Client: The target is regulatory protein RecX from Nitrospirota: MNPIKNKKRTNSRSKDFEGDDRNTLESALKHAFRLLGYRDRSEKEMFEKLMQKGFSAEVAGNAVAYFKERDFINDRRFAGILKKDAVERKYLGRRGTRAYMINKGISGDIADEILGDEDNYLDTARNFVEKKLKGLKKCDEETIRRRLWGMLARRGFSYGTINRTLKSFDLKEE

The starting design is a 63-residue minibinder: MINELFDLTKMFLSPEDVGPILRLIVRFIKRMKEKGEKISDEEKKQLREILKEAIEIMKKSKE

In silico complex, binder last:
């Protein structure tokens, strides 16, 4: 029978809100590894999640720095990922894509750098219209034009892009 | 290399921590391959060191 110095571990019953002995860089990095394992995250989102978990600003900041130094967090890369998702899956215009990036913690400066010009979103608008027209075949032209205009506007396409897109489908608004 | 990293992760981490770490490793490797370059021996060594460091961190936080 071995003498046991460390025989009783009643560890970690407390979970979320205490943090005295859990306010360490090691604990923050463990939690952050789990968050990054599900998807990429911005610096801002990671910092906020660590603060919400109960880590101090100093510990959370050090954890974010750890991941930045190792390129596991990179806001310019993440903005590019978000742009691709916004355009290819969500069919968002420039303003809608910008809002999507901001919501995920990308700064306005990085977003404006990555977004490109309004003209780069014309193909996205056209692809969206092609997809939606199939479900609108039985509507008259005025109804089709009005509904598509509304859908494109809600996705953050500019007036100029919407107008040029609908014109290319013979749905020009008067 | 990827199998070796998987084996190290499974050997030293609890089941709830293995999944997130493996997904992160795979995503990091895919990102390196998208650049059109082979992963250099130096990059492979760096990834192993990062994984070993992460394993040590996860083990300490459970003690």
């Amino acid at each position: 029978m071995n003498p046991i110095k460390n025989k009783k571990r009643t560890n970690s019953r407390s979970k979320d809100f205490e943090g005295d002995d859990r306010n360490t860089l090691e604990s923050a990095l463990k939690h952050a590894f789990r968050l990054l394992g599900y998807r990429d995250r911005s610096e801002k989102e990671m910092f906020e999640k660590l603060m919400q978990k109960g880590f101090s600003a100093e510990v959370a900041g050090n954890a974010v720095a750890y991941f930045k130094e190792r390129d596991f967090i990179n806001d310019r890369r993440f903005a590019g990922i978000l742009k691709k998702d916004a355009v290819e899956r969500k069919y968002l215009g420039r303003r809608g894509t910008r809002a999507y990036m901001i919501n995920k913690g990308i700064s306005g400066d990085i977003a404006d750098e990555i977004l490109g010009d309004e003209d780069n979103y014309l193909d996205t608008a056209r692809n969206f219209v092609e997809k939606k027209l199939k479900g609108l075949k039985k509507c008259d032209e005025e109804t089709i034009r009005r509904r598509l205009w509304g859908m494109l506007a809600r996705r953050g396409f500019s007036y100029g892009t919407i107008n040029r897109t609908l014109k290319s489908f013979d749905l020009k608004e008067e | 290399m990827i199998n070796e990293l998987f084996d190290l992760t499974k050997m030293f981490l609890s089941p709830e921590d293995v999944g997130p770490i493996l997904r992160l490793i795979v995503r990091f490797i895919k990102r390196m391959k998208e650049k059109g370059e082979k992963i250099s021996d130096e990059e492979k060594k760096q990834l192993r060191e990062i994984l070993k460091e992460a394993i040590e961190i996860m083990k300490k936080s459970k003690e």

Where do they meet?

Consultant: On a largely helical site, where the target's Phe33, Leu36, Tyr66 and Phe72 lie among charged residues such as Lys30, Arg34, Asp40 and Arg70. The binder starts out using mainly its second and third helices. All structures and binding outcomes here are computer predictions, not measurements. Each step modifies the best binder so far, the incumbent.

Client: Met1Ser and Met11Arg replace binder residues with no steady target contact. Do they favour or disfavour binding?

Consultant: They strongly favour predicted binding, and both carry forward. Neither new residue makes steady contact. The binder's Leu51 gains the target's Phe72 and its Leu24 loses the target's Leu36, which hardly explains the gain.

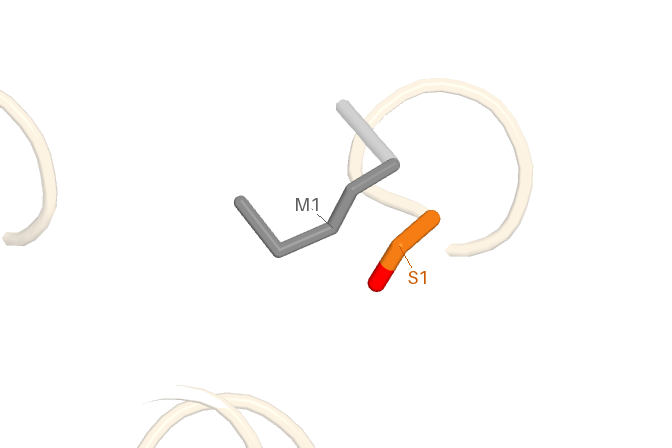
Met1Ser, with no target residue near enough to draw; close-ups show old side chains gray, new ones orange and target residues blue. The close-ups each come from a single predicted structure, whose polar contacts are dashed; a bond that most other predictions lack is treated as absent in the text.

Client: Binder Arg27, in helix 2, hydrogen-bonds to the target's Leu36 backbone, lies against Arg39 and salt-bridges Asp40. How would you classify Arg27Ile?

Consultant: As sharply affinity-reducing in the prediction. No reliable binding arrangement emerges, probably because isoleucine can supply neither the hydrogen bond nor the charge.

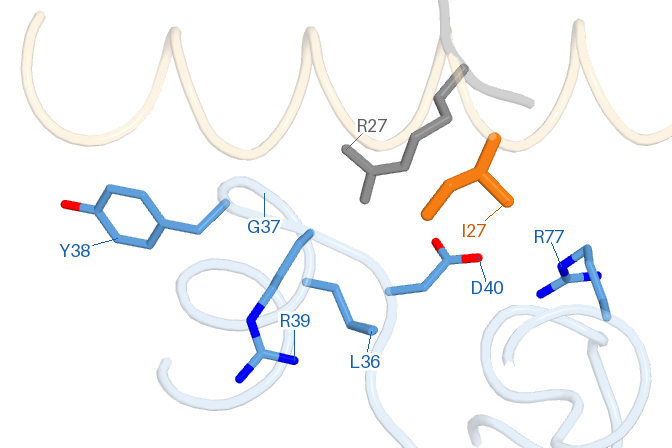
Arg27Ile beside the target's Leu36, Arg39 and Asp40.

Client: Would Pro20Ser with Arg23Tyr help or hurt? In helix 2, the proline grazes the target's Arg34 and Gly37, and the arginine hydrogen-bonds to Gly37's backbone.

Consultant: They are predicted to hurt badly. The binder cannot be placed with confidence, and either replacement could be responsible.

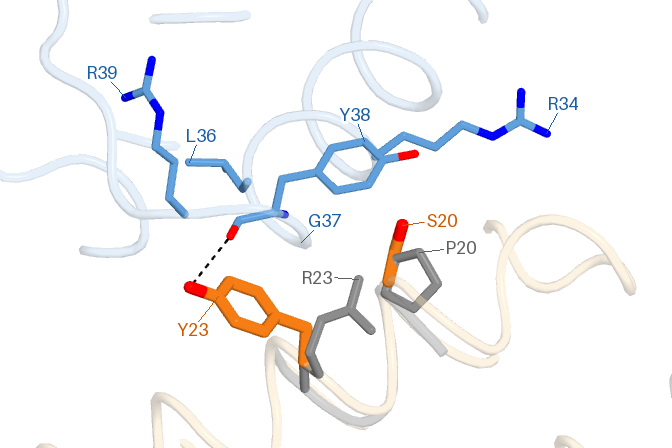
Pro20Ser and Arg23Tyr near the target's Arg34, Gly37 and Tyr38.

Client: How would binding shift with Arg23Asn and Leu51His? The arginine has that same bond, and the helix 3 leucine touches the target's Phe72.

Consultant: Predicted binding barely moves, so the incumbent stays. Binder Asn23 keeps the bond and rests against the target's Gly37, while His51 makes no lasting contact. Neither original side chain seems essential.

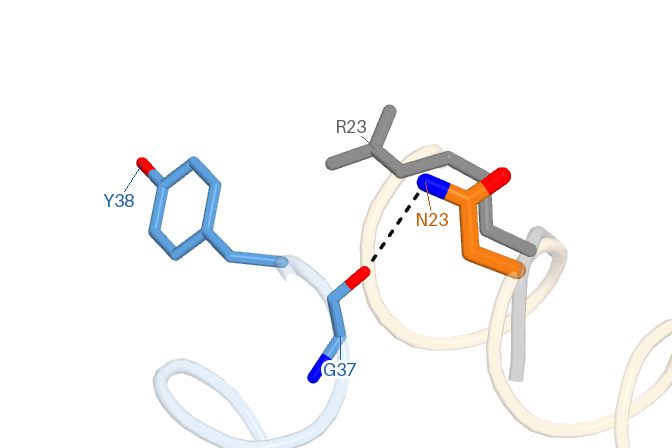
Arg23Asn beside the target's Gly37 and Tyr38.

Client: Would you expect Arg27Met with Phe28Asp to loosen the hold? The arginine engages the target's Leu36, Arg39 and Asp40, and the neighbouring phenylalanine meets its Phe72.

Consultant: Yes, the modelled hold loosens greatly, leaving no trustworthy placement. Losing both polar bonds and an aromatic contact plausibly explains it, though I cannot apportion the cost.

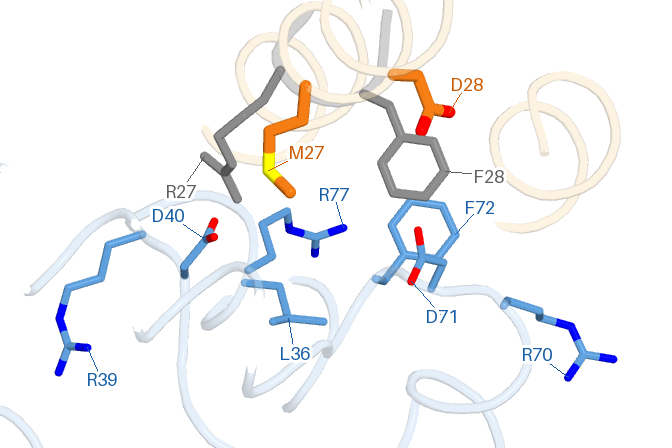
Arg27Met and Phe28Asp near the target's Leu36, Asp40 and Phe72.

Client: Binder Met58, in helix 3, lies against the target's Lys30 and Phe33. Does Met58Glu favour binding?

Consultant: It favours predicted binding and joins the incumbent. Glu58 has no steady contact, but the binder shifts. In helix 1, its Leu5 and Leu8 reach the target's Phe33, and Leu5 also reaches Phe72. Binder Leu24 and Ile50 leave Phe72, and Arg23 loses its backbone bond. Perhaps removing a greasy contact from helix 3 lets helix 1 cover the aromatic patch instead.

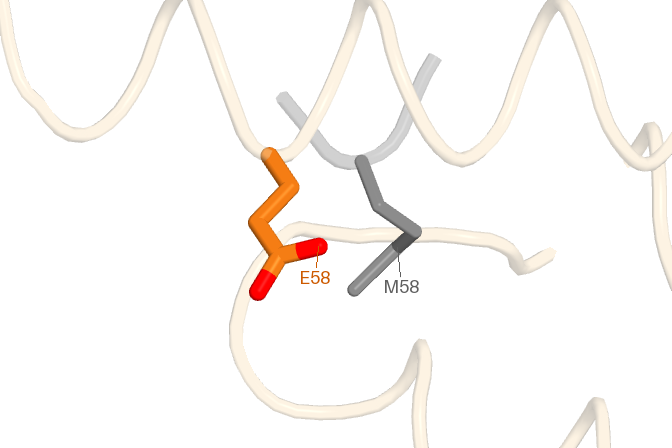
Met58Glu, with the old binder laid onto the new pose and no target residue near enough to draw.

Client: How do you classify Glu4Asp with Asp17Asn? The helix 1 glutamate touches the target's Arg70, and the loop aspartate salt-bridges its Arg34.

Consultant: Affinity-enhancing by prediction, and both are kept. Binder Asp4 touches the target's Arg70 and Phe72, while Asn17 stays against Arg34 without the salt bridge. Binder Leu8 gains the target's Phe67, Pro20 settles against Arg34, and Arg11 hydrogen-bonds to Tyr66. A closer overall fit may be the cause, but neither replacement can take the credit alone.

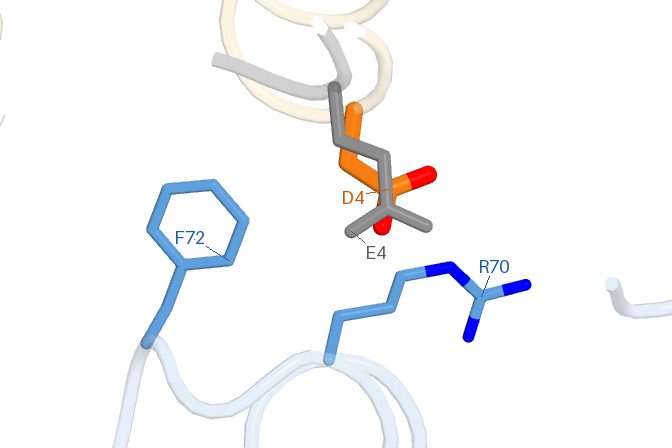
Glu4Asp beside the target's Arg70 and Phe72.

Client: Would Leu8Val with Leu24Glu help or hurt? Binder Leu8 nestles among the target's Phe33, Tyr66, Phe67 and Phe72, and Leu24 meets Phe33 and Leu36.

Consultant: They hurt predicted binding severely. Of those aromatics, valine reaches only Phe33 and Phe72, and glutamate brings a charge against the same rings. Shorter reach and a poorly accommodated charge could both contribute.

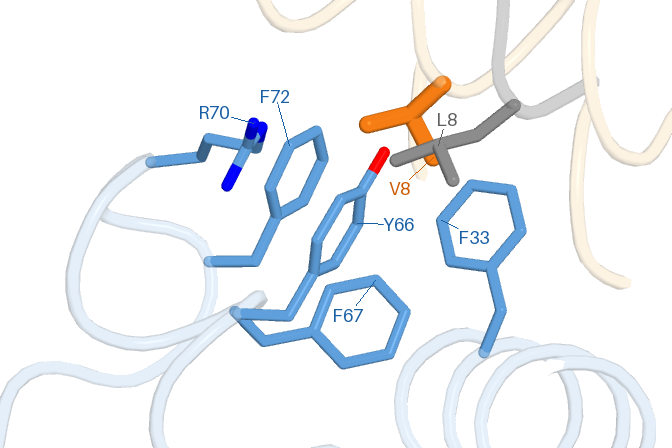
Leu8Val among the target's Phe33, Tyr66, Phe67 and Phe72.

Client: How would binding shift with Arg27Phe? The arginine now bonds to the target's Leu36 and Gly37 backbone, as well as touching Arg39 and pairing with Asp40.

Consultant: It is expected to weaken. Phenylalanine finds no steady contact, suggesting that bulk cannot substitute for arginine's polar tip.

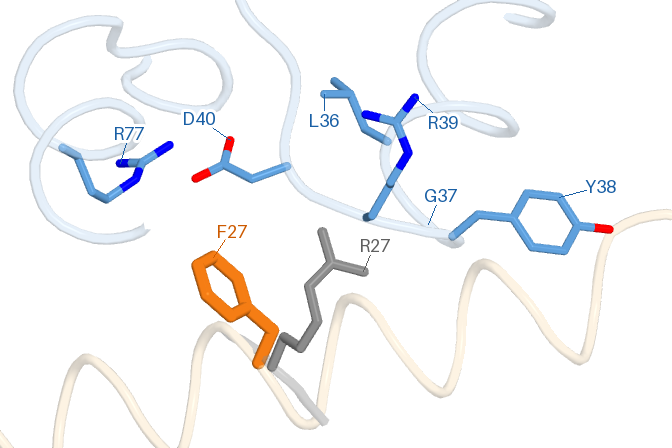
Arg27Phe near the target's Leu36, Gly37 and Asp40.

Client: Would Arg27Asp, replacing that same arginine, loosen the hold?

Consultant: Yes, the computed hold loosens. Aspartate makes no lasting contact. It is short, cannot donate hydrogen bonds to backbone carbonyls, and is probably unwelcome near the target's Asp40.

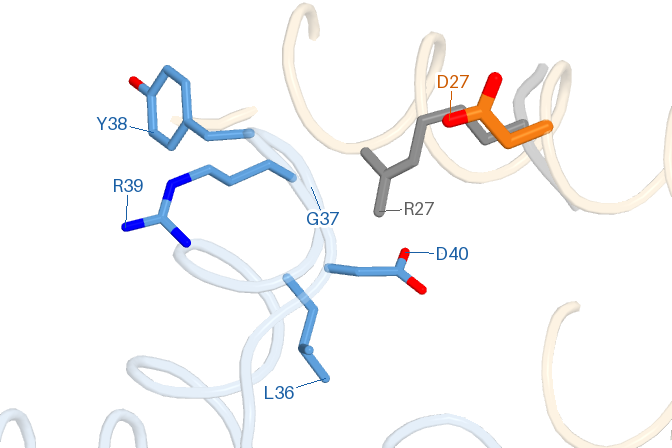
Arg27Asp near the target's Gly37, Arg39 and Asp40.

Client: Does Leu8Glu, at the leucine within the target's aromatic cluster, favour or disfavour binding?

Consultant: It disfavours binding in the prediction. Glutamate hydrogen-bonds to the target's Tyr66 and salt-bridges Arg70, but loses Phe67. Those bonds apparently do not repay the loss of leucine's nonpolar fit.

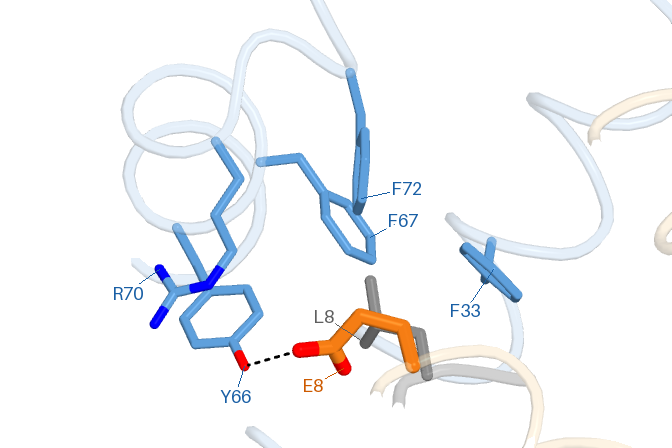
Leu8Glu with the target's Phe33, Tyr66, Phe67, Arg70 and Phe72.

Client: Binder Arg23 now rests against the target's Tyr38. How would you classify Arg23Glu?

Consultant: Neutral for predicted affinity, so the incumbent stands. Glutamate only brushes the target's Gly37 and Tyr38. Tolerating a charge reversal suggests that this position contributes little.

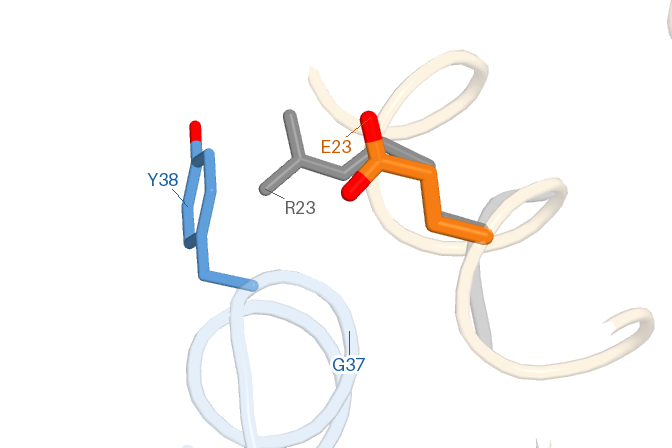
Arg23Glu beside the target's Gly37 and Tyr38.

Client: Would Ile2Phe with Phe12Glu help or hurt? In helix 1, the isoleucine has no steady contact, while the phenylalanine touches the target's Glu26, Leu29, Lys30 and Phe33.

Consultant: They are predicted to hurt greatly. Binder Phe2 makes no steady contact either, and Glu12 retains only the target's Lys30 and Phe33. Losing the ring's broad packing is a plausible cause, though it is not isolated.

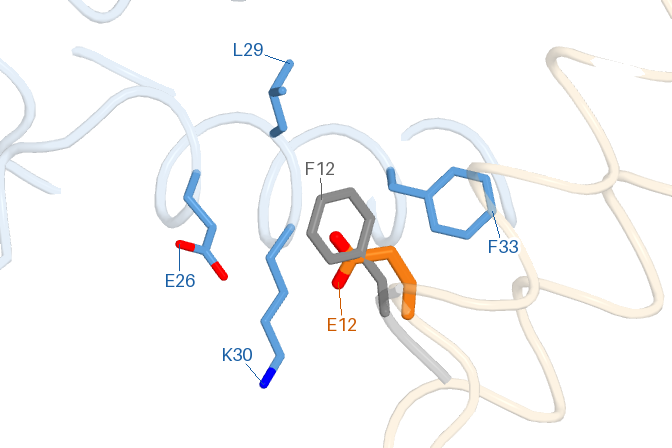
Phe12Glu near the target's Glu26, Leu29, Lys30 and Phe33.

Client: How would binding shift with Thr9Tyr and Ser14Glu? The helix 1 threonine skims the target's Phe33, and the loop serine skims its Lys30.

Consultant: It is predicted to weaken. Binder Tyr9 still only skims the target's Phe33, Glu14 gains a salt bridge to Lys30, and Leu24 loses Leu36. These contacts give no clear explanation.

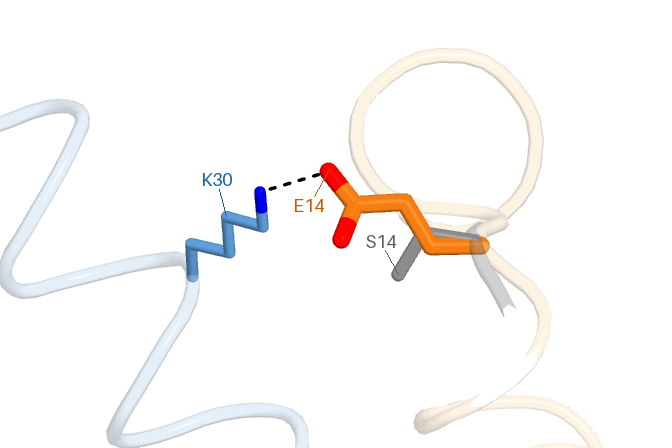
Ser14Glu beside the target's Lys30.

Client: Would you expect Ile21Lys with Phe28Trp to loosen the hold? These helix 2 residues meet the target's Phe33 and Phe72, respectively.

Consultant: Yes, it loosens in the model. Both contacts persist, and tryptophan adds the target's Asp71. However, binder Leu8 loses the target's Phe67, and Arg11 loses its bond to Tyr66. The added charge or bulk may unsettle the fit.

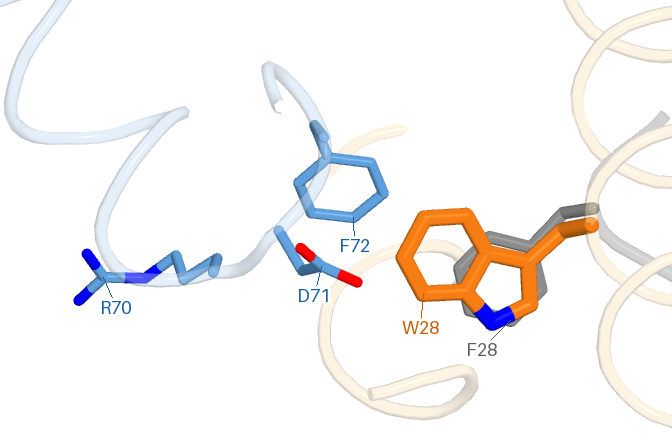
Phe28Trp near the target's Arg70, Asp71 and Phe72.

Client: Do Leu8Ile and Arg31Lys favour binding? The leucine sits in the target's aromatic cluster, and the helix 2 arginine lies against its Arg77 despite their like charges.

Consultant: They strongly disfavour predicted binding. Isoleucine touches the same aromatics, while lysine remains near the target's Arg77 without packing against it. Binder Asp4, Leu24 and Phe28 lose the target's Arg70, Leu36 and Phe72, respectively. Side-chain shape may matter at either position.

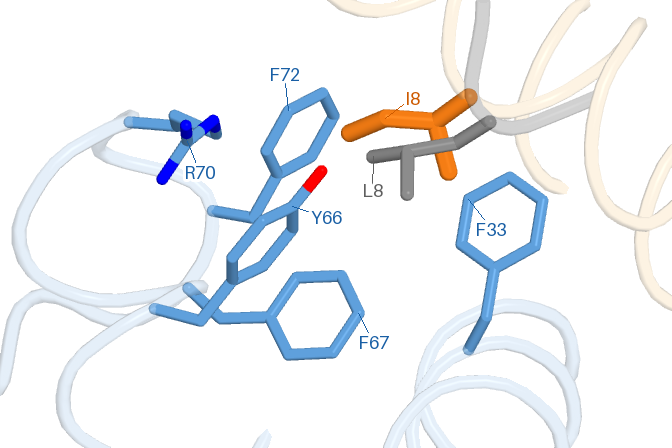
Leu8Ile among the target's Phe33, Tyr66, Phe67 and Phe72.

Client: Which design comes out best?

Consultant: The one carrying Met1Ser, Glu4Asp, Met11Arg, Asp17Asn and Met58Glu. Its predicted binding is far better than the starting design's, with a confidently modelled interface. Its sequence is: SINDLFDLTKRFLSPENVGPILRLIVRFIKRMKEKGEKISDEEKKQLREILKEAIEIEKKSKE

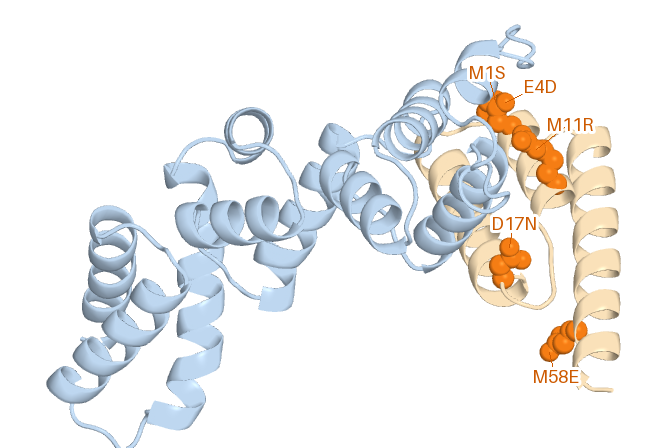
The final complex, with the target pale blue, the binder pale orange and side chains that differ from the start as orange spheres.

Client: What does this target want from a binder?

Consultant: The predictions favour nonpolar cover over the target's Phe33, Tyr66, Phe67 and Phe72, supplied by binder Leu5, Leu8, Phe12, Ile21, Leu24 and Phe28. Leucine looks best of the residues tried at position 8, while the evidence for the others comes from contacts or paired replacements.

They also favour arginine at binder position 27, reaching the target's Asp40 and the Leu36 and Gly37 backbone. At the rim, binder Arg11 pairs with the target's Glu26 and Tyr66, though its contribution is not isolated. Binder position 58 does better as glutamate than methionine, and position 23 tolerates glutamate or, in a paired replacement, asparagine.

The predictions argue against replacing binder Arg27, putting charge into the aromatic patch, or assuming that an extra salt bridge or a similar side chain will preserve the fit.